Researcher: The target is a HIT domain-containing protein.

Target sequence: MIKNGENQYFVKELETGYVVLGDHQYFKGYTIFLCKQHKSELFELENSFKLKFLEEMSLVGEAVYKAFDAEKINYELLGNGDSHLHWRLFPMIAGDIENYGNKGKGPVWCYPMELMYSDSNRPSTTELNALKEKLKTEINKF

Starting minibinder: GPTRENLEEFKDSLAVLYFALAAQARLDEGEEIDFLEIVEELLNSPFGESFRSIFAGYSKEEIAEFLEENVDEVLAFFQ

Predicted starting complex, target first:
């Protein structure tokens, strides 16, 4: 169990995972849902845990959508480098990738990784705390 | 080798959450923690940009030994 407030990105513990904010916030509200079990594939999870994990991921996606006024969530479960199960949830808003792929209407990966992960996109403590409170408010409604 | 400053920065990163989950899973199964394996995963991870920056200039073996020496402090986040 993560101690309350011990990690600056931590938002909320759910039954199957931890809700945390990403440390680069170009897509404002970028959120990660970390599985509590150290497994690399969904099919390695026991069925009841797996179903709850997917349900909770969907609830977190809805919370992210509402908290950050997203027009679309991009949901990623990749894991080629980091095998621990985690969902990456990107709140997408018109204009975010205007100069990139599919006339600015493409998915999150059309935006250059080096720009997304630039130091200028790291939130200040004040910004981070505001993002955490917005997301926590929506998660607490479920 | 890595310093106290490196440890404090790591404890405030996203990467420590991954490390702690992976390490705790081995302990929960009654197994030894494979520090080198976890460090290799972090170095290759999307969570790993801060990890690579925090421990820049140290080999994976040096990082693994350092985290092993400090594991109790790192895992305290999950107590």
């Amino acid at each position: 169990m993560i101690k309350n407030g011990e990690n600056q990105y931590f938002v909320k513990e759910l039954e199957t995972g931890y809700v945390v904010l990403g440390d680069h916030q170009y897509f404002k509200g970028y959120t990660i849902f970390l599985c509590k079990q150290h497994k690399s594939e969904l099919f390695e999870l026991e069925n009841s845990f797996k179903l709850k994990f997917l349900e909770e991921m969907s609830l977190v996606g809805e919370a992210v959508y509402k908290a950050f006024d997203a027009e679309k969530i991009n949901y990623e479960l990749l894991g080629n480098g980091d095998s621990h199960l985690h969902w990456r949830l990107f709140p997408m808003i018109a204009g975010d990738i205007e100069n990139y792929g599919n006339k600015g209407k493409g998915p999150v990966w059309c935006y250059p990784m080096e720009l997304m992960y630039s130091d200028s996109n790291r939130p200040s403590t004040t910004e981070l705390n505001a993002l955490k409170e917005k997301l926590k408010t929506e998660i607490n409604k479920f | 080798g890595p310093t106290r400053e490196n440890l404090e920065e790591f404890k405030d990163s996203l990467a420590v959450l991954y490390f702690a989950l992976a390490a705790q899973a081995r302990l929960d199964e009654g197994e030894e923690i494979d520090f080198l394996e976890i460090v290799e995963e972090l170095l290759n991870s999307p969570f790993g940009e801060s990890f690579r920056s925090i421990f820049a200039g140290y080999s994976k073996e040096e990082i693994a030994e350092f985290l092993e020496e400090n594991v109790d402090e790192v895992l305290a986040f999950f107590q």

Modeller: All structures and binding effects here are predicted by computation; none is measured in a laboratory.

Researcher: Binder L21, in helix 2, rests against target Y18, L34 and H84. Is this binder improved by L21→A?

Modeller: It appears so, by a large predicted margin, and this becomes the current lead. A21 touches only target Y18, but binder L14 now reaches target I32, and binder L17 reaches target Y9 and F10. A smaller side chain probably lets the helix settle better.

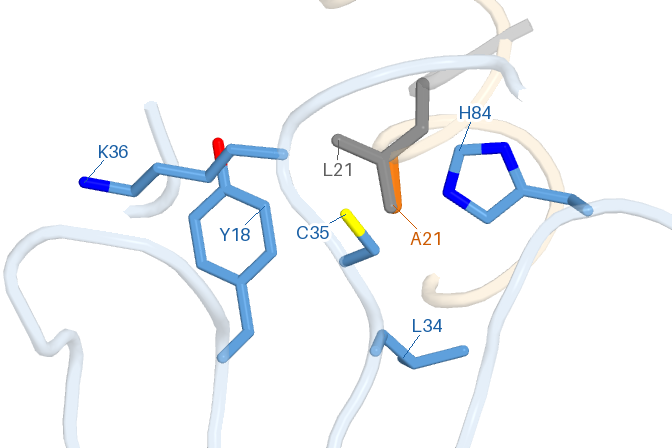
L21→A, with the old side chain gray, the new one orange, and target residues including Y18, L34 and H84 blue. Here and below, any dashes link polar atoms that lie close in one sampled model; only those that persist from model to model count as bonds in the text.

Researcher: Binder Y18 hydrogen-bonds to the backbone of target D82, S83 and H84, and binder E41, in helix 3, to target S83. Is Y18→T with E41→R an upgrade over the current lead?

Modeller: No, it's a predicted downgrade. R41 still bonds to target S83, but T18 touches only target L34, and binder S45 leaves target D82. A looser hold on that loop may be responsible, through either mutation.

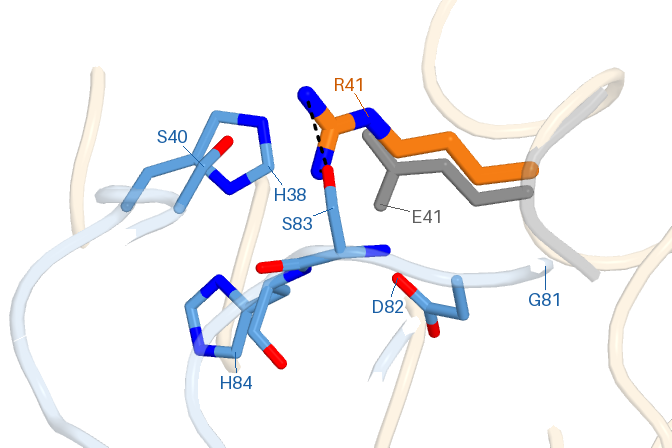
E41→R beside target H38, D82 and S83.

Researcher: Binder A22 in helix 2 touches target H84, while F78 in helix 5 lies against target M1, I2 and Y18. Does binding survive A22→I with F78→L intact?

Modeller: Yes, and it is predicted to improve, so both carry forward. I22 spans target H38 and H84, L78 keeps target I2, and binder E41 gains bonds to the target's S83 and H84 backbone. Isoleucine may fill the space by the histidines better, though its effect isn't isolated.

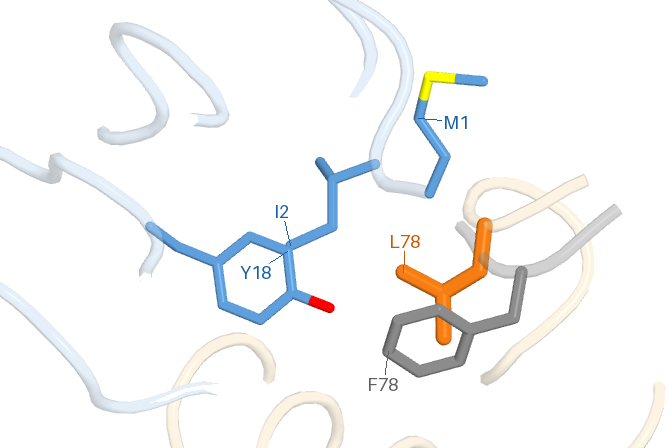
F78→L beside target M1, I2 and Y18.

Researcher: Binder Y18 bonds to the backbone of target D82 and H84, and F77 in helix 5 contacts target I2 and E6. Does Y18→F with F77→Y improve or worsen binding?

Modeller: It worsens predicted binding. Y77 adds target N7, while F18 meets target I32 and H86 but lacks a hydroxyl for those backbone bonds. Binder E37 also loses target H38, which may contribute.

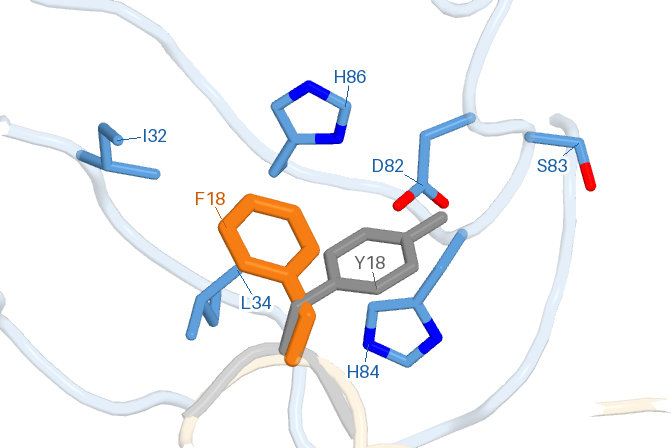
Y18→F among target I32, L34, D82, H84 and H86.

Researcher: Binder A25 in helix 2 sits against target Q37 and H38, and E37 in helix 3 hydrogen-bonds to that histidine. For A25→M with E37→I, which way does binding move?

Modeller: Sharply downward, in the prediction. The binder has no reliable placement, so no new contacts can explain it. Crowding by methionine or loss of glutamate's hydrogen bond is plausible.

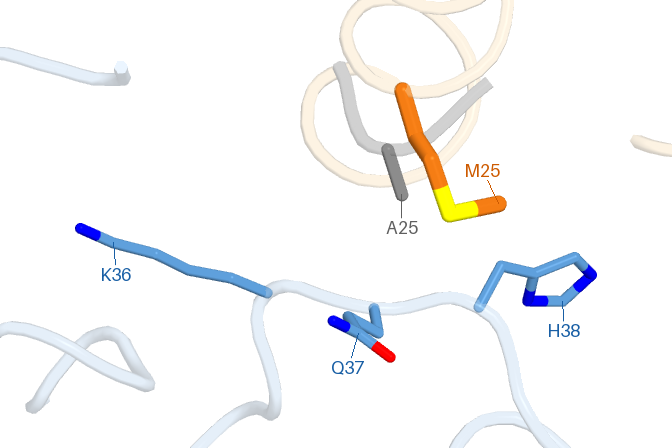
A25→M near target K36, Q37 and H38.

Researcher: I only have budget for variants that improve binding. Binder I22 contacts target H38 and H84; S50 in helix 4 grazes target D23. Does I22→K with S50→L qualify?

Modeller: It doesn't; predicted binding goes down. K22 forms a salt bridge with target D82, and L50 reaches target H24 and R122. These gains perhaps fail to repay the loss of isoleucine's nonpolar packing by the histidines.

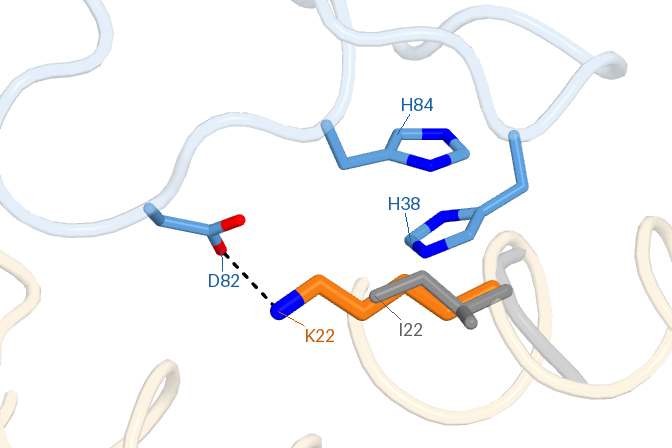
I22→K beside target H38, D82 and H84.

Researcher: Binder loop residue F47 touches target H86, and E49 in helix 4 sits near the similarly charged target D119. Is the binder improved by F47→D with E49→S?

Modeller: The prediction suggests so, and both join the current lead. D47 forms a salt bridge with target R88 and hydrogen-bonds to target Y30 and Y117, despite target D23 nearby. S49 just brushes target H24. Both the polar network and relief of repulsion at 49 could help.

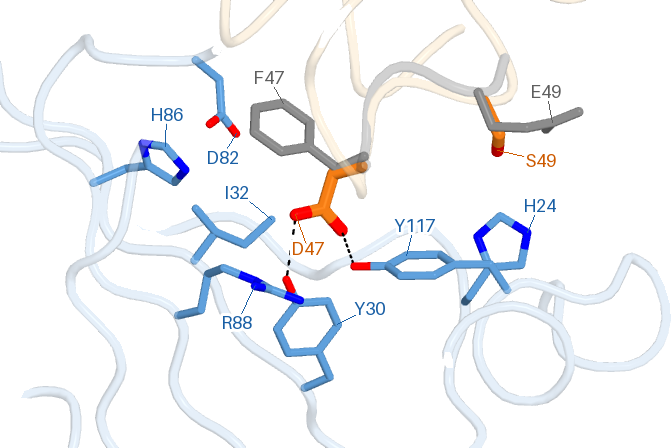
F47→D and E49→S with target H24, Y30, R88 and Y117.

Researcher: Binder A21 touches target Y18, and binder E41 bonds to target S83 and H84. Is A21→N with E41→H an upgrade?

Modeller: No, it's a computed downgrade. N21 bonds to target H84 and the C35 backbone; H41 bonds to target D82 but loses the H84 backbone. Burying a polar amide at 21 may cost more than its bonds return, though either mutation could be responsible.

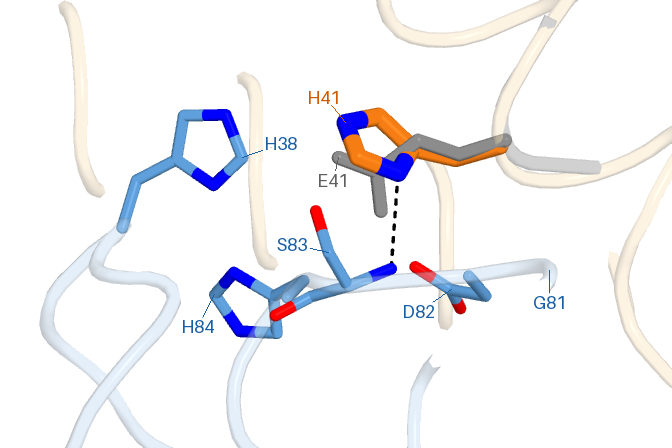
E41→H beside target H38, D82, S83 and H84.

Researcher: Binder A25 contacts target Q37 and H38, and binder L78 contacts target I2. Does binding survive A25→Y with L78→Y intact?

Modeller: Yes, predicted binding is about the same, and the current lead stays. Y25 keeps alanine's partners, while Y78 only skims target M1, I2 and K3. Position 25 apparently accepts a large ring, so bulk alone is unlikely to explain the methionine variant.

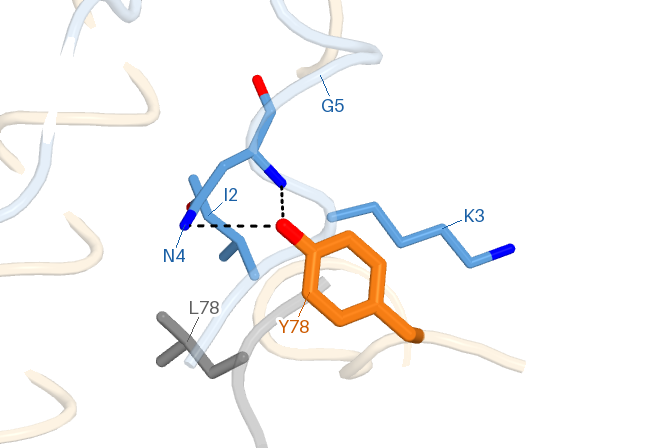
L78→Y near target I2 and K3, with the old binder laid onto the new pose.

Researcher: With binder E41 holding target S83 and H84, and L78 against target I2, does E41→G with L78→F improve or worsen binding?

Modeller: Neither; it looks neutral in the model, and neither mutation is kept. G41 gives up glutamate's hydrogen bonds, while F78 adds target M1. The effects may cancel, or those bonds may be worth little.

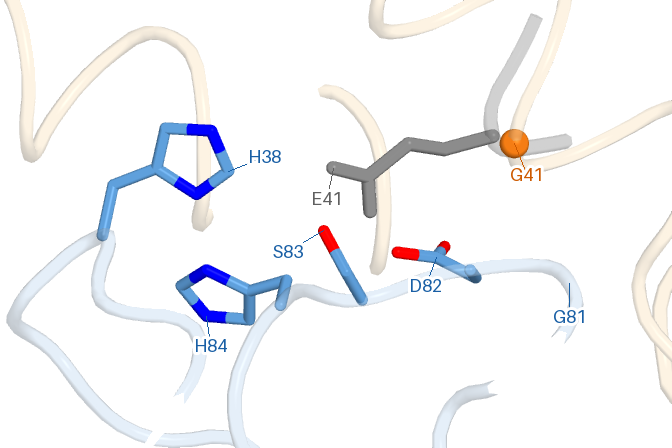
E41→G near target G81, D82, S83 and H84.

Researcher: Binder Y18 now lies against target I32, L34 and H86, and D47 engages target Y30, R88 and Y117. Which direction does binding take with Y18→F and D47→N?

Modeller: Downward: predicted binding deteriorates. F18 retains the ring's contacts, but N47 keeps only the bond to target Y30. That suggests the negative charge matters, although binder E37 also loses target H38, as in the other F18 variant.

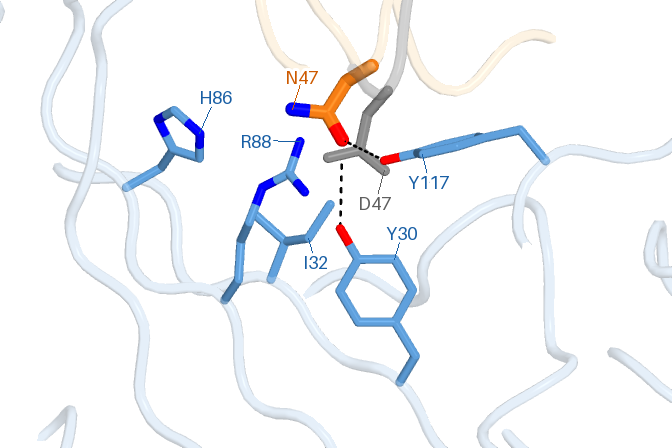
D47→N beside target Y30, R88 and Y117.

Researcher: Binder Y18 has those same contacts, and F77 now scarcely reaches target E6. Does Y18→Q with F77→E qualify for my budget?

Modeller: It qualifies; predicted binding goes up, and both are kept. E77 forms a salt bridge with target K3, Q18 only grazes target L34, and binder E29 gains a bond to the target's H38 backbone. The charge pairing may contribute, and a ring at 18 seems dispensable here.

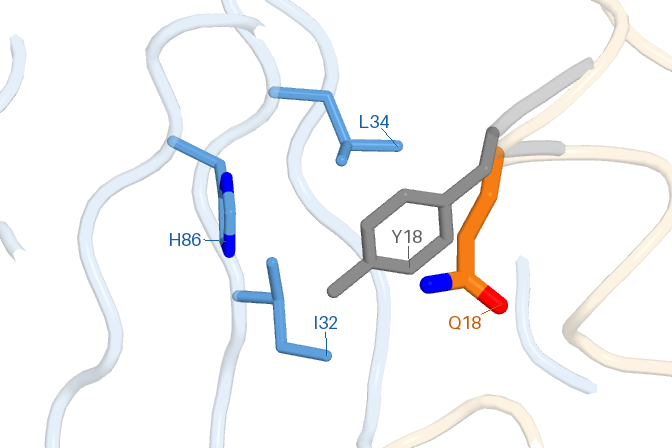
Y18→Q near target I32, L34 and H86.

Researcher: Binder A21 sits against target Y18 and L34, and I22 against target H38 and H84. Is the binder improved by A21→F with I22→T?

Modeller: It appears not; modelled binding worsens. F21 adds target I2 and F10, but T22 loses target H84, and the backbone of binder K11 and D12 releases target N7 and Q8. The ring may wedge the helix outward, though threonine could share the blame.

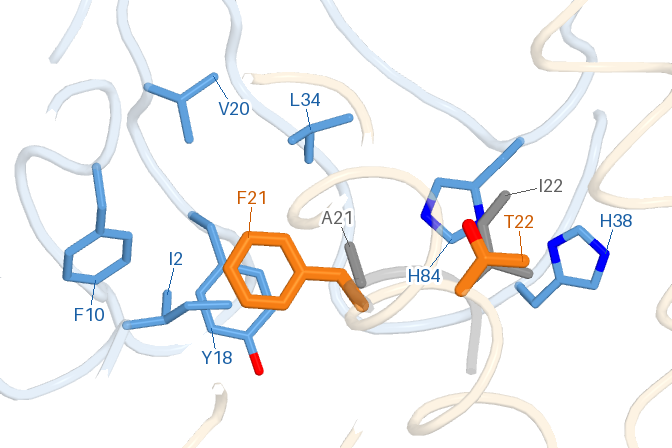
A21→F and I22→T among target F10, Y18, L34, H38 and H84.

Researcher: Binder E29 in helix 2 bonds to the target's H38 backbone, and E77 pairs with target K3. Does binding survive E29→K with E77→I intact?

Modeller: No, it is predicted to weaken greatly. K29 sits near the likewise positive target K39, and I77 cannot form the salt bridge. Added repulsion and lost attraction probably combine.

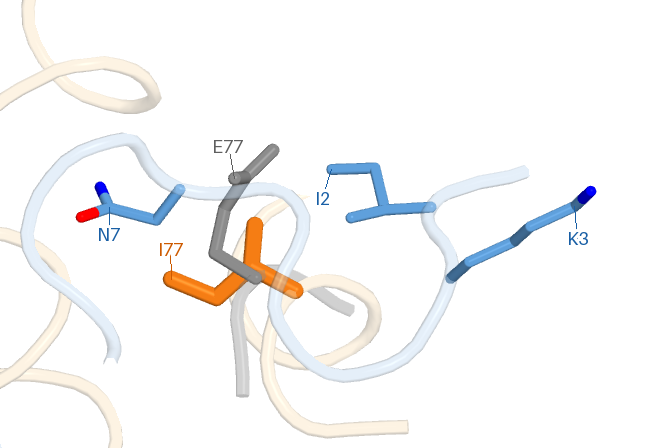
E77→I near target I2, K3 and N7.

Researcher: The backbone of binder D12, in helix 1, bonds to target Q8, and L78 now touches target Y18. Does D12→Y with L78→W improve or worsen binding?

Modeller: It worsens predicted binding severely. The binder shifts, placing W78 against target H38 and H84 and leaving Y12 without a stable partner. Tryptophan may not fit leucine's site, but either mutation could drive the shift.

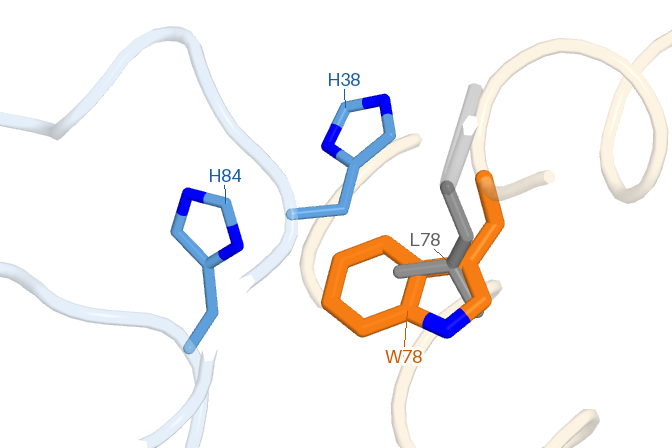
L78→W with target H38 and H84, the old binder laid onto the new pose.

Researcher: Binder L17 in helix 2 nestles among target N7, Y9, F10 and V20; A76 in helix 5 brushes target K3. For L17→V with A76→E, which way does binding go?

Modeller: Downward, as modelled. V17 loses target Y9 and F10, and E76 finds no lasting contact. Valine is probably too short to reach those aromatic residues.

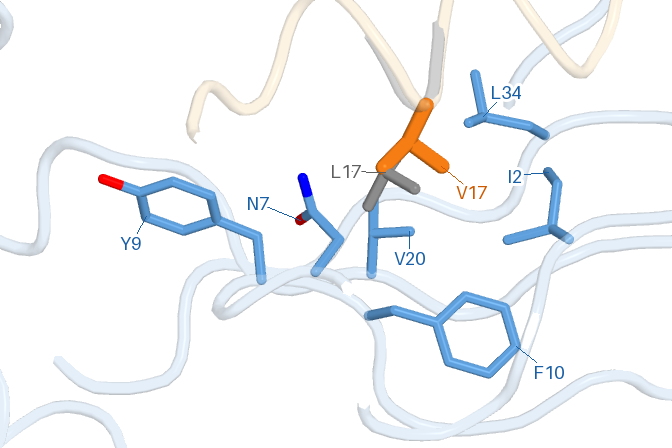
L17→V among target N7, Y9, F10 and V20.

Researcher: Binder A21 contacts target Y18 and L34. Does A21→V alone earn a place in my budget?

Modeller: It doesn't; predicted binding is flat, so alanine stays. V21 touches the same residues. The site seems to have room for valine, with no reward for filling it.

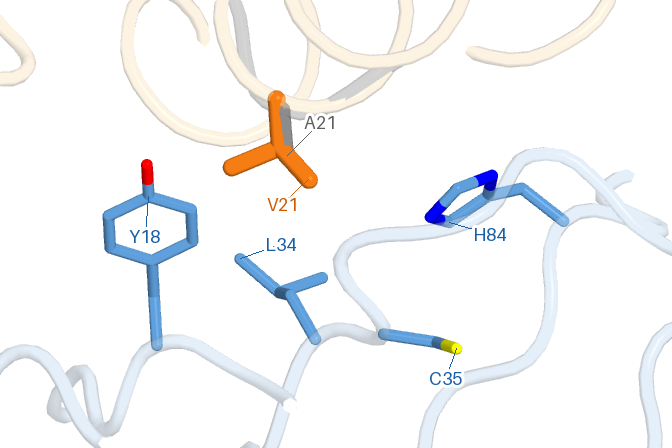
A21→V beside target Y18 and L34.

Researcher: In the binder's loops, the S13 backbone bonds to target N7, and P46 leans on target M113 and Y117. Is S13→H with P46→N an upgrade?

Modeller: No, it's a predicted downgrade. H13 bonds to target R122 instead, N46 keeps proline's partners, and binder D47 loses target I32. The lost backbone bond or a more flexible loop could explain it.

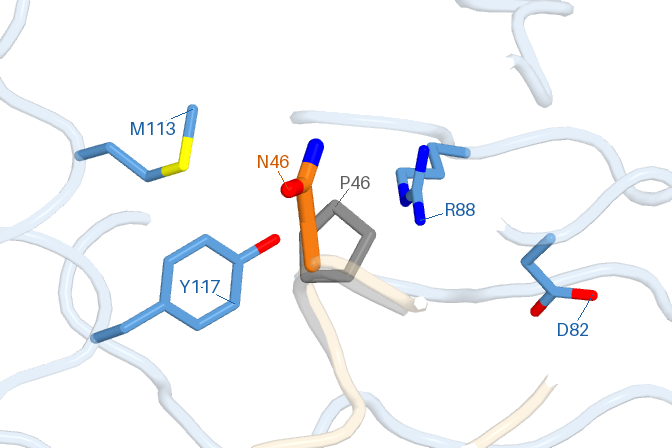
P46→N beside target M113 and Y117.

Researcher: Which design is best overall?

Modeller: The current lead, with Y18→Q, L21→A, A22→I, F47→D, E49→S, F77→E and F78→L. It is predicted to bind far better than the start, with a confidently modelled interface.

Final sequence: GPTRENLEEFKDSLAVLQFAAIAQARLDEGEEIDFLEIVEELLNSPDGSSFRSIFAGYSKEEIAEFLEENVDEVLAELQ

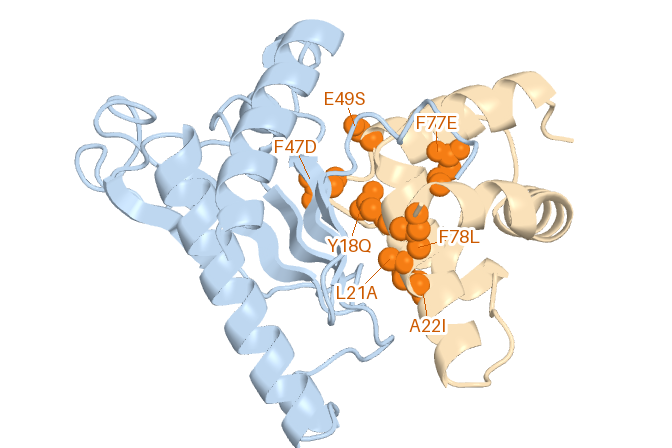
The final complex, with the target pale blue, the binder pale orange, and side chains differing from the start as orange spheres.

Researcher: What does this target want from a binder?

Modeller: The predictions most clearly favor a small side chain, alanine or valine, at binder position 21, against target Y18 and L34. The other preferences come from paired mutations and are less certain.

Along helix 2, they favor leucine at 17 reaching target Y9 and F10, and isoleucine at 22 against target H38 and H84. Around that nonpolar core they favor acidic residues: D47 for target R88, Y30 and Y117, E77 for target K3, and E29 and E37 for target H38. They also favor keeping the backbone of binder residues 11 to 13 bonded to target N7 and Q8.

They argue against leucine or phenylalanine at 21, polar residues at 22, a shorter side chain at 17, tryptophan at 78, and neutralizing or reversing those acidic residues.